# Interface mutations in a minibinder against an AlpA family regulator

The target is an AlpA family transcriptional regulator from Promicromonosporaceae, and the sequence used may be a single domain of it. Its site comprises an exposed β-strand edge, a flanking helix and a neighboring surface rich in acidic side chains.

Target sequence: MTEYEFSLVLERDPDDAQTEAIAGNVPSVTGLEGGGPVPLAHVVIDAANFATAVNSTVQQIEACGALVVGLQTDDLISIKEIATRTGRSRESARLLATGKRGPGGFPSPVSPEPWSLYSWTEVGGWFSEHFPEQDFDLDRQATAADHFLRGRHIIRKEPNADAWAQLLSI

Starting binder, 70 residues: MSSYEERARRAAERIAREGVSEELVRRIRRQIEEQGKPFIIVEVNGRRFVIMFPIADAVLRYLEKRLRRR

Structure prediction before any mutation:
Amino acid sequence: MTEYEFSLVLERDPDDAQTEAIAGNVPSVTGLEGGGPVPLAHVVIDAANFATAVNSTVQQIEACGALVVGLQTDDLISIKEIATRTGRSRESARLLATGKRGPGGFPSPVSPEPWSLYSWTEVGGWFSEHFPEQDFDLDRQATAADHFLRGRHIIRKEPNADAWAQLLSI
Amino acid sequence: MSSYEERARRAAERIAREGVSEELVRRIRRQIEEQGKPFIIVEVNGRRFVIMFPIADAVLRYLEKRLRRR
């Protein structure tokens, strides 16, 4: 069992009845946030793996009448954040990103200069490939979970939602 | 090993980014003492935070600590 901590994106702020139901029935939810741009449920749960942690908590929250539509991630990040996450100086990260040092093939930014943003999923994968002591698998799983939850929410209103679920047979 | 304390500290930091005052701390303390619901509600700067009761005392303690550092 591992302790996992993450924040789930809700479709909307829970009303008072939903808040009380979550507080009484979902002990892994430690808090809710509203009134901002993104309604959030903060989660801490012991589980065998991250996918189980997310799946069980999502099911419990939705049983209380609140819909989960994503998982909060910071996938779009700057060179400064790359440096922080990889334990490098900003200049070291910049040199890797420009190809002036390291093995080359660093992922392209997803936004133009001068405020270039990168996909952490891609960059983390590049670091895991070229620097085997660094492993960002949990970050990749969080991004995957967010994409699954967003897609699931879009298709849940469709008459053929089960056909879409077949894509998860991998 | 930071389960309750780390969660409470992070929740207090999120609240404190919006602002912390003696008035806010008094409102939180009142909710905890009244024990009317299994959670407390913190409203500050147009934001709403629901803090589940198991960590509410620790959140209050961290907010009080930040206030006294002024």

All structures and effects described here are predicted, and none rests on a binding measurement.

In the starting model, strand 2 of the binder pairs with the target's edge strand through backbone hydrogen bonds, while arginines on helix 1 lie against the target's sheet. Each mutant is made from, and compared with, the incumbent, the best design so far. Mutations always belong to the binder, and target residues are labeled as such.

## The paired strand and its surroundings

As a result of R47A and V50N, predicted affinity decreases, and the starting design remains the incumbent. On strand 2, alanine gives up the salt bridge from R47 to target E33 and only grazes target G34 and G35. N50 keeps the backbone hydrogen bond to target L32 but loses valine's side-chain contact with it. Either the missing charge or a polar amide beside leucine could be responsible.

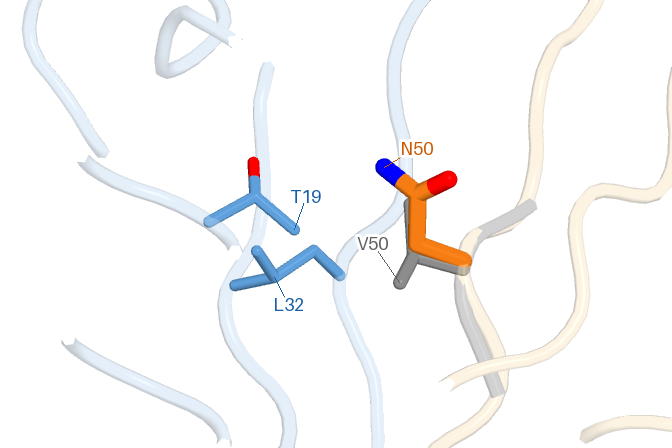
V50N beside target T19 and L32, with the old side chain in gray, the new one in orange and target residues in blue. The close-ups each come from a single predicted structure, whose polar contacts are dashed; the text goes by what most predictions agree on, which may be fewer bonds.

Y4H makes predicted binding stronger and is carried forward. Neither tyrosine nor histidine at this helix 1 position touches the target consistently, and neighboring S3 loses its hydrogen bond to target E3. The contacts do not explain the gain.

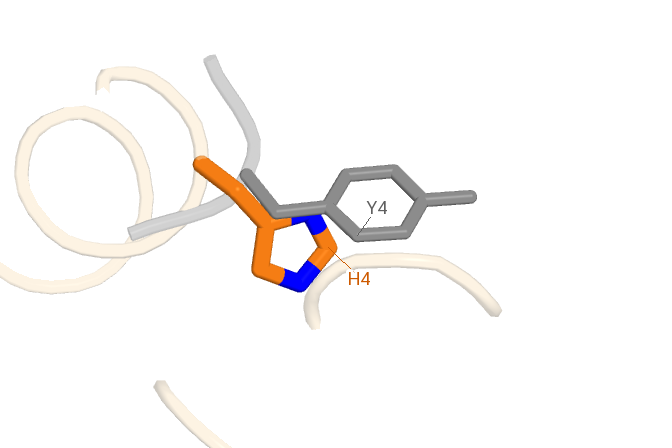
Y4H, with no target residue near enough to draw.

In the mutant carrying R14I, F49H, V50K and M52L, modelled binding is greatly diminished, and the incumbent stays. I14 loses the salt bridge to target E33, though H49 still rests against that residue. K50 reaches target D13 but places a charge where valine lay against target T19 and L32. L52 lacks methionine's contacts with target V29 and L32 and its backbone bond to target T30. The binder also shifts, which suggests a disturbed fit along strand 2, although no single mutation can be blamed.

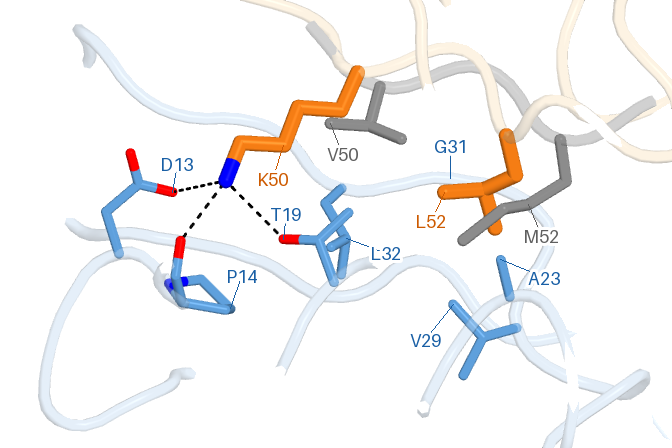
M52L and V50K among target D13, P14, T19, A23, V29, G31 and L32.

With K37R, P38M, R47L and I51N present, the binder's hold on the target is expected to loosen, and the set is discarded. In the loop, R37 does not reproduce the salt bridge from K37 to target E20. L47 touches target G35 but cannot pair with target E33. Positions 38 and 51 are marginal contacts before and after, so the lost charge pairs are the likelier cause.

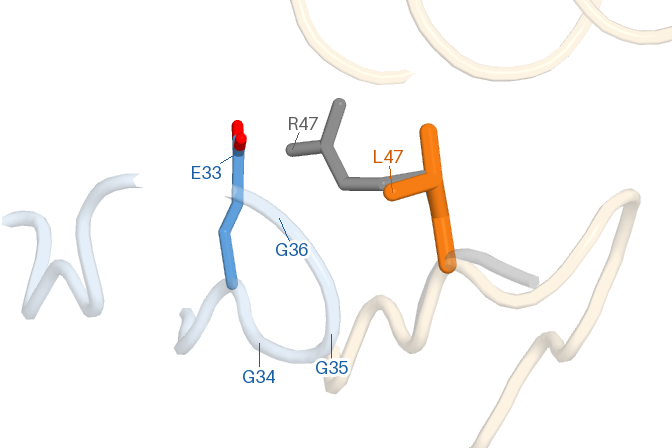
R47L near target E33, G34, G35 and G36.

As a result of F39Y and F49I, computed affinity falls, and neither is kept. On strand 1, Y39 stays against target T19 and A23 but no longer contacts target E20. I49 meets target E33 as phenylalanine does. The added hydroxyl or the loss of a flat ring may impair the fit; this mutant cannot separate the two.

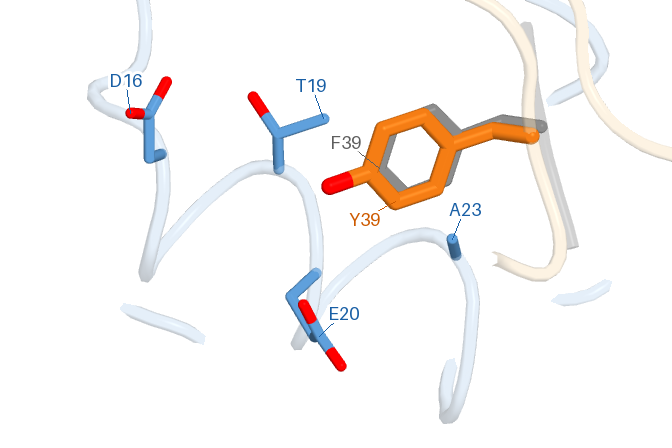
F39Y alongside target D16, T19, E20 and A23.

M52I alone makes predicted binding weaker, so methionine stays. Isoleucine preserves the backbone bond to target T30 and the contact with target A23, but falls short of target V29 and L32. A long, flexible side chain appears to fill this nonpolar space between helix and strand better than a shorter, branched one.

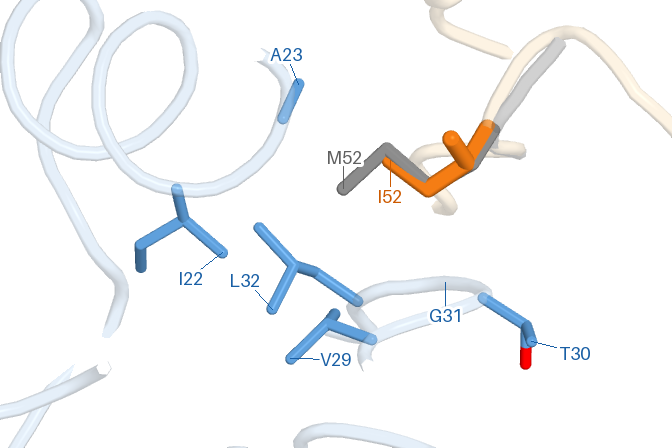
M52I among target I22, A23, V29, T30, G31 and L32.

In mutant R47T, modelled binding is diminished, and arginine is retained. Threonine touches target E33 but forms neither arginine's salt bridge to it nor the hydrogen bond to the backbone of target G34. The binder's R14 also loses its bridge to target E33. Together with the earlier alanine and leucine mutants, this suggests that position 47 benefits from length and positive charge.

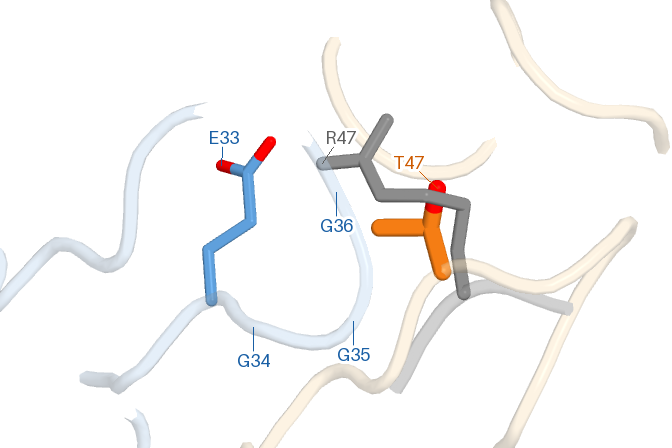
R47T near target E33, G34, G35 and G36.

## The helical face

Provided S3E is present, the binder's hold is predicted to loosen, so the mutation is dropped. Serine, near the start of helix 1, only brushes target E3. Glutamate brings its own negative charge close to that carboxylate, making repulsion the likely explanation.

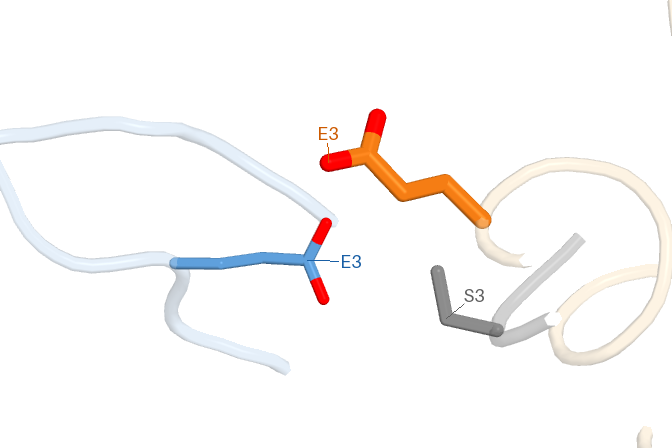
The binder's S3E mutation beside target E3.

As a result of R14K and Y62F, predicted affinity increases, and this mutant becomes the incumbent. K14 keeps the salt bridge to target E33 and lies against it, while giving up arginine's contacts with target H42. Nearer the N terminus, S3 regains its hydrogen bond to target E3, and S3 and H4 replace R7 against target V44. Position 62, on helix 3, has no persistent contact in either form. Helix 1 may be better seated, but neither mutation is tested alone.

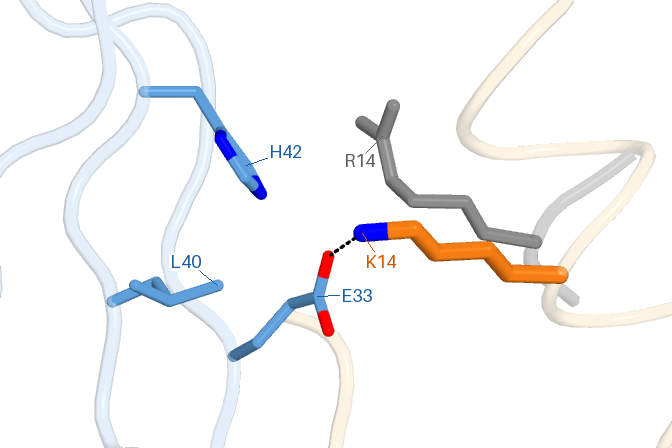
R14K with target E33, L40 and H42.

Together, R9L, R10K, P54K and K65E make computed binding stronger, and all are carried forward. Whereas R10 pairs only with target E5, K10 bridges target E5, D74 and E81 and donates a hydrogen bond to the backbone of target L76. The other positions previously had no lasting contact. Now L9 lies against target W115 and L117, E65 also meets target W115, and loop residue K54 bonds to the backbone of target P27. An ammonium group amid carboxylates and a leucine on a hydrophobic patch are both plausible contributors, though their shares are unknown.

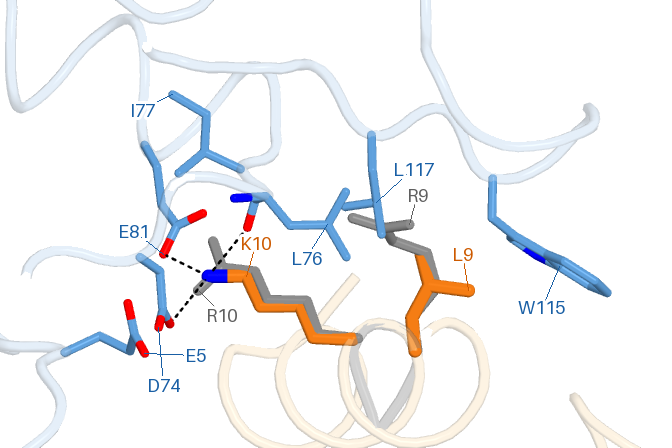
R10K and R9L with target E5, D74, L76, I77, E81, W115 and L117, the earlier binder superimposed on the new pose.

In mutant E13L, modelled binding is enhanced, giving a new incumbent. Glutamate on helix 1 contacts target L76 and S111, whereas leucine settles against target P112 and W115, a helical turn from L9. R66 on helix 3 also comes to rest on target W115. The proline and indole rings probably favor a nonpolar neighbor over a carboxylate, which is costly to remove from water.

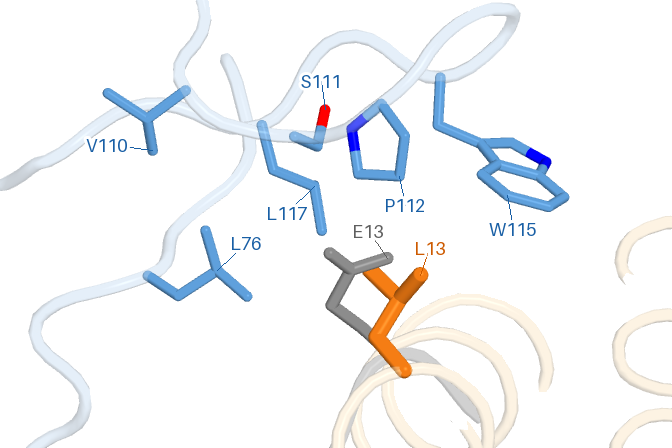
E13L among target L76, V110, S111, P112, W115 and L117.

With S3A present, the binder's hold is expected to stay about the same, and the incumbent is unchanged. Alanine touches target E3 but cannot make serine's hydrogen bonds to target E3 and K80, and the backbone bond between M1 and target K80 also disappears. These bonds seem to add little, perhaps because water competes for them. Position 3 thus tolerates alanine, in contrast to the earlier glutamate.

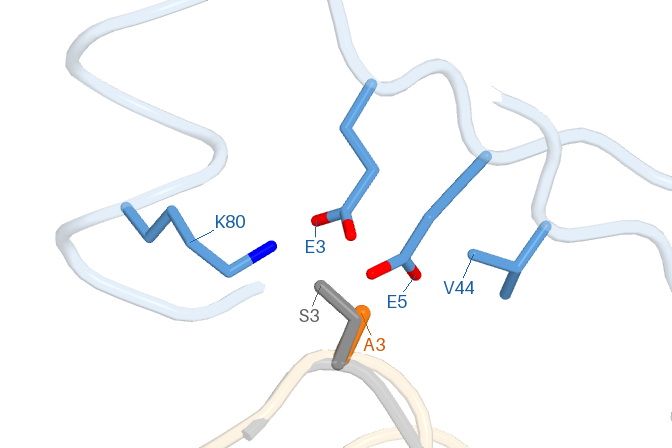
S3A with target E3, E5, V44 and K80.

## The hairpin and adjoining contacts

Following N45G, predicted affinity holds roughly level, and the mutation is not adopted. The position lies in the loop between the binder's strands, and neither residue engages the target steadily. Any backbone freedom that glycine adds brings no evident benefit.

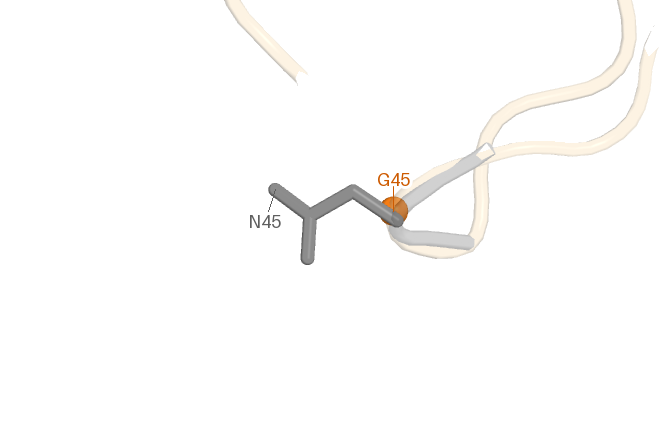
N45G, with no target residue within drawing distance.

Combining L13G, K37E, R48N and I51N makes predicted binding far weaker, and the incumbent stands. The mutant cannot be placed reliably on the target, so only the former contacts offer clues. L13 covers target P112 and W115, and R48 forms a salt bridge with target D16 while pairing its backbone with target G34. K37 and I51 lie at the fringe, near target E20 and T30 respectively. Losing hydrophobic cover and positive charge together could account for the drop, as could glycine destabilizing helix 1.

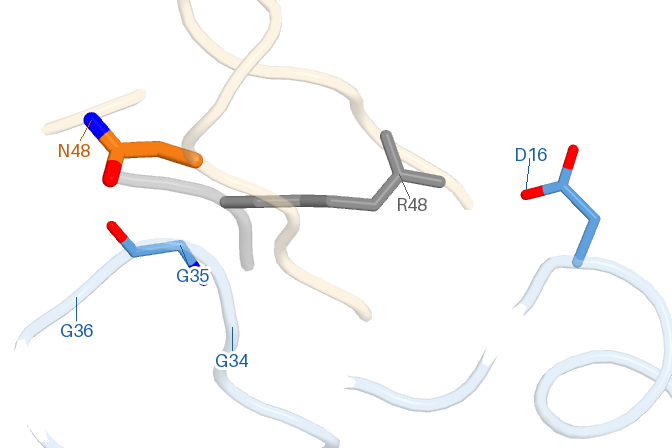
R48N near target D16, G34, G35 and G36.

In mutant F49V, computed binding is diminished, so phenylalanine stays. Its ring lies against target E33, whereas valine only skims target L32. The salt bridge from R47 to target E33 is lost as well, suggesting that the ring helps organize this region. The earlier mutants containing histidine or isoleucine here also fit a preference for phenylalanine, although both carry other changes.

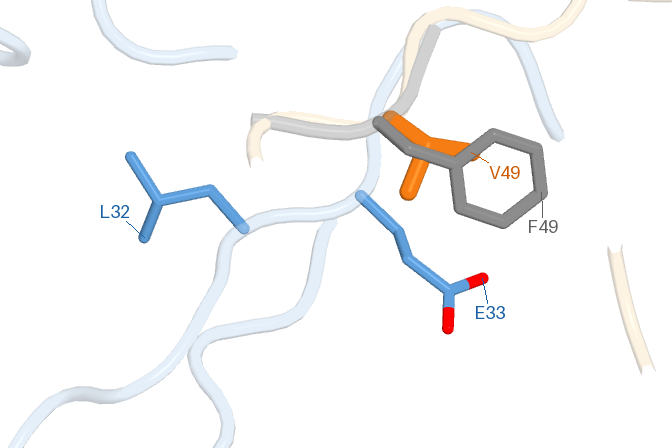
F49V beside target L32 and E33.

## The tryptophan loop and the acidic cluster

Provided R66L is the only change, the binder's hold is predicted to remain much the same, and arginine is kept. On helix 3, leucine retains the contact with target W115 but not that with target P112. Meanwhile R69 reaches target W115, and K10 touches target L76. These exchanges may offset one another, and the charge at position 66 appears dispensable.

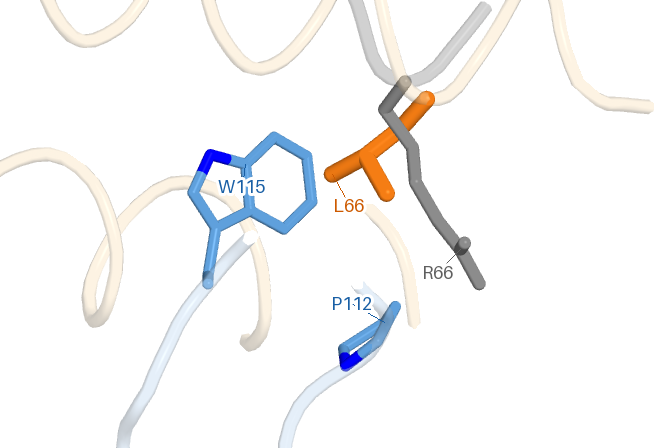
R66L beside target P112 and W115.

As a result of K10S, F39Y, F49R and R69I, modelled affinity decreases, and the set is rejected. Short, neutral S10 loses the salt bridges to target E5, D74 and E81, and I69 loses arginine's contact with target P114. Y39 keeps the partners of phenylalanine this time, while R49 adds a salt bridge to target E33. Leaving the acidic cluster without its lysine is the most evident cost, but that effect is not isolated.

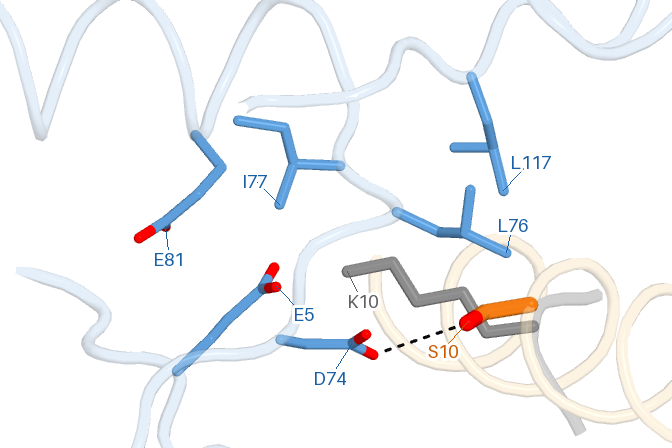
K10S with target E5, D74, L76, I77, E81 and L117.

D57N with R66L makes predicted binding essentially no different, and the incumbent is retained. Position 57 on helix 3 forms no stable contact as either acid or amide. L66 behaves as it does alone, keeping target W115 and releasing target P112, so the charge at position 57 seems to matter little.

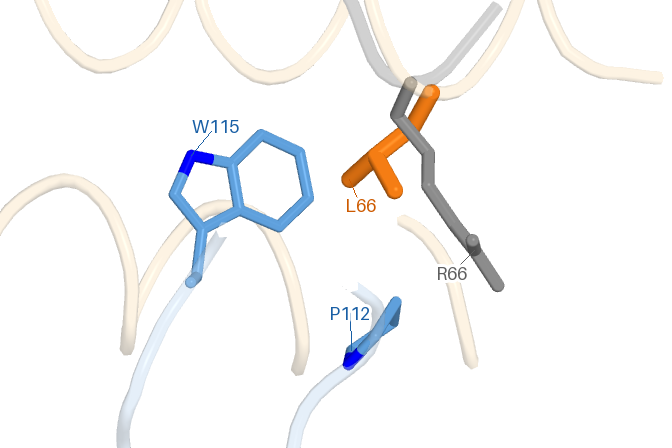
R66L in the mutant that also carries D57N, beside target P112 and W115.

## The interface as a whole

The best design carries Y4H, R9L, R10K, E13L, R14K, P54K, Y62F and K65E, and is predicted to bind far better than the starting binder. Its interface is modelled with confidence.

Final sequence: MSSHEERALKAALKIAREGVSEELVRRIRRQIEEQGKPFIIVEVNGRRFVIMFKIADAVLRFLEERLRRR

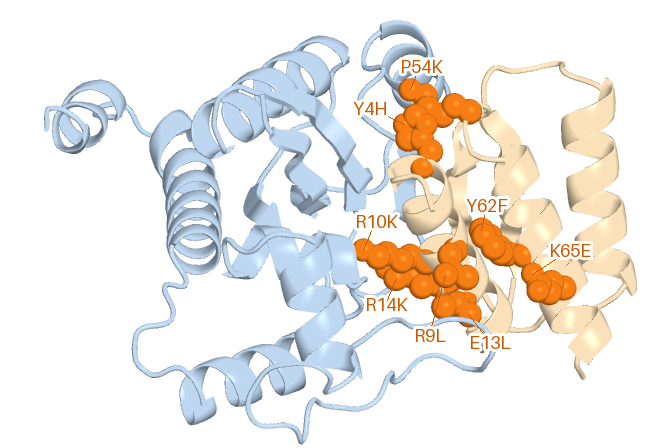
The whole final complex, with the target in pale blue, the binder in pale orange and side chains that differ from the start as orange spheres.

The predictions favor a binder whose strand pairs with the backbone of target T30, L32 and G34, supported by nonpolar side chains. Methionine at 52 reaches target V29 and L32, and phenylalanine at 49 lies over target E33; single mutants support both choices. V50 and F39 cover the flanking target helix, although their evidence comes only from combined mutations.

They also favor positive charge opposite the target's acids: R47 and K14 at target E33, R48 at target D16, and K10 within the cluster of target E5, D74 and E81. Of these, only R47 is tested alone. Around target P112, W115 and L117, the preference is for hydrophobic cover, most clearly leucine at 13, with L9 and helix 3 alongside it.

Positions 45, 57 and 66 tolerate the substitutions tried, and position 3 accepts serine or alanine. The predictions disfavor an acid at position 3, shorter branched residues at 49 or 52, and loss of the arginine at 47. Less directly, they argue against polar or charged residues at 50 and very small ones at 10 or 13.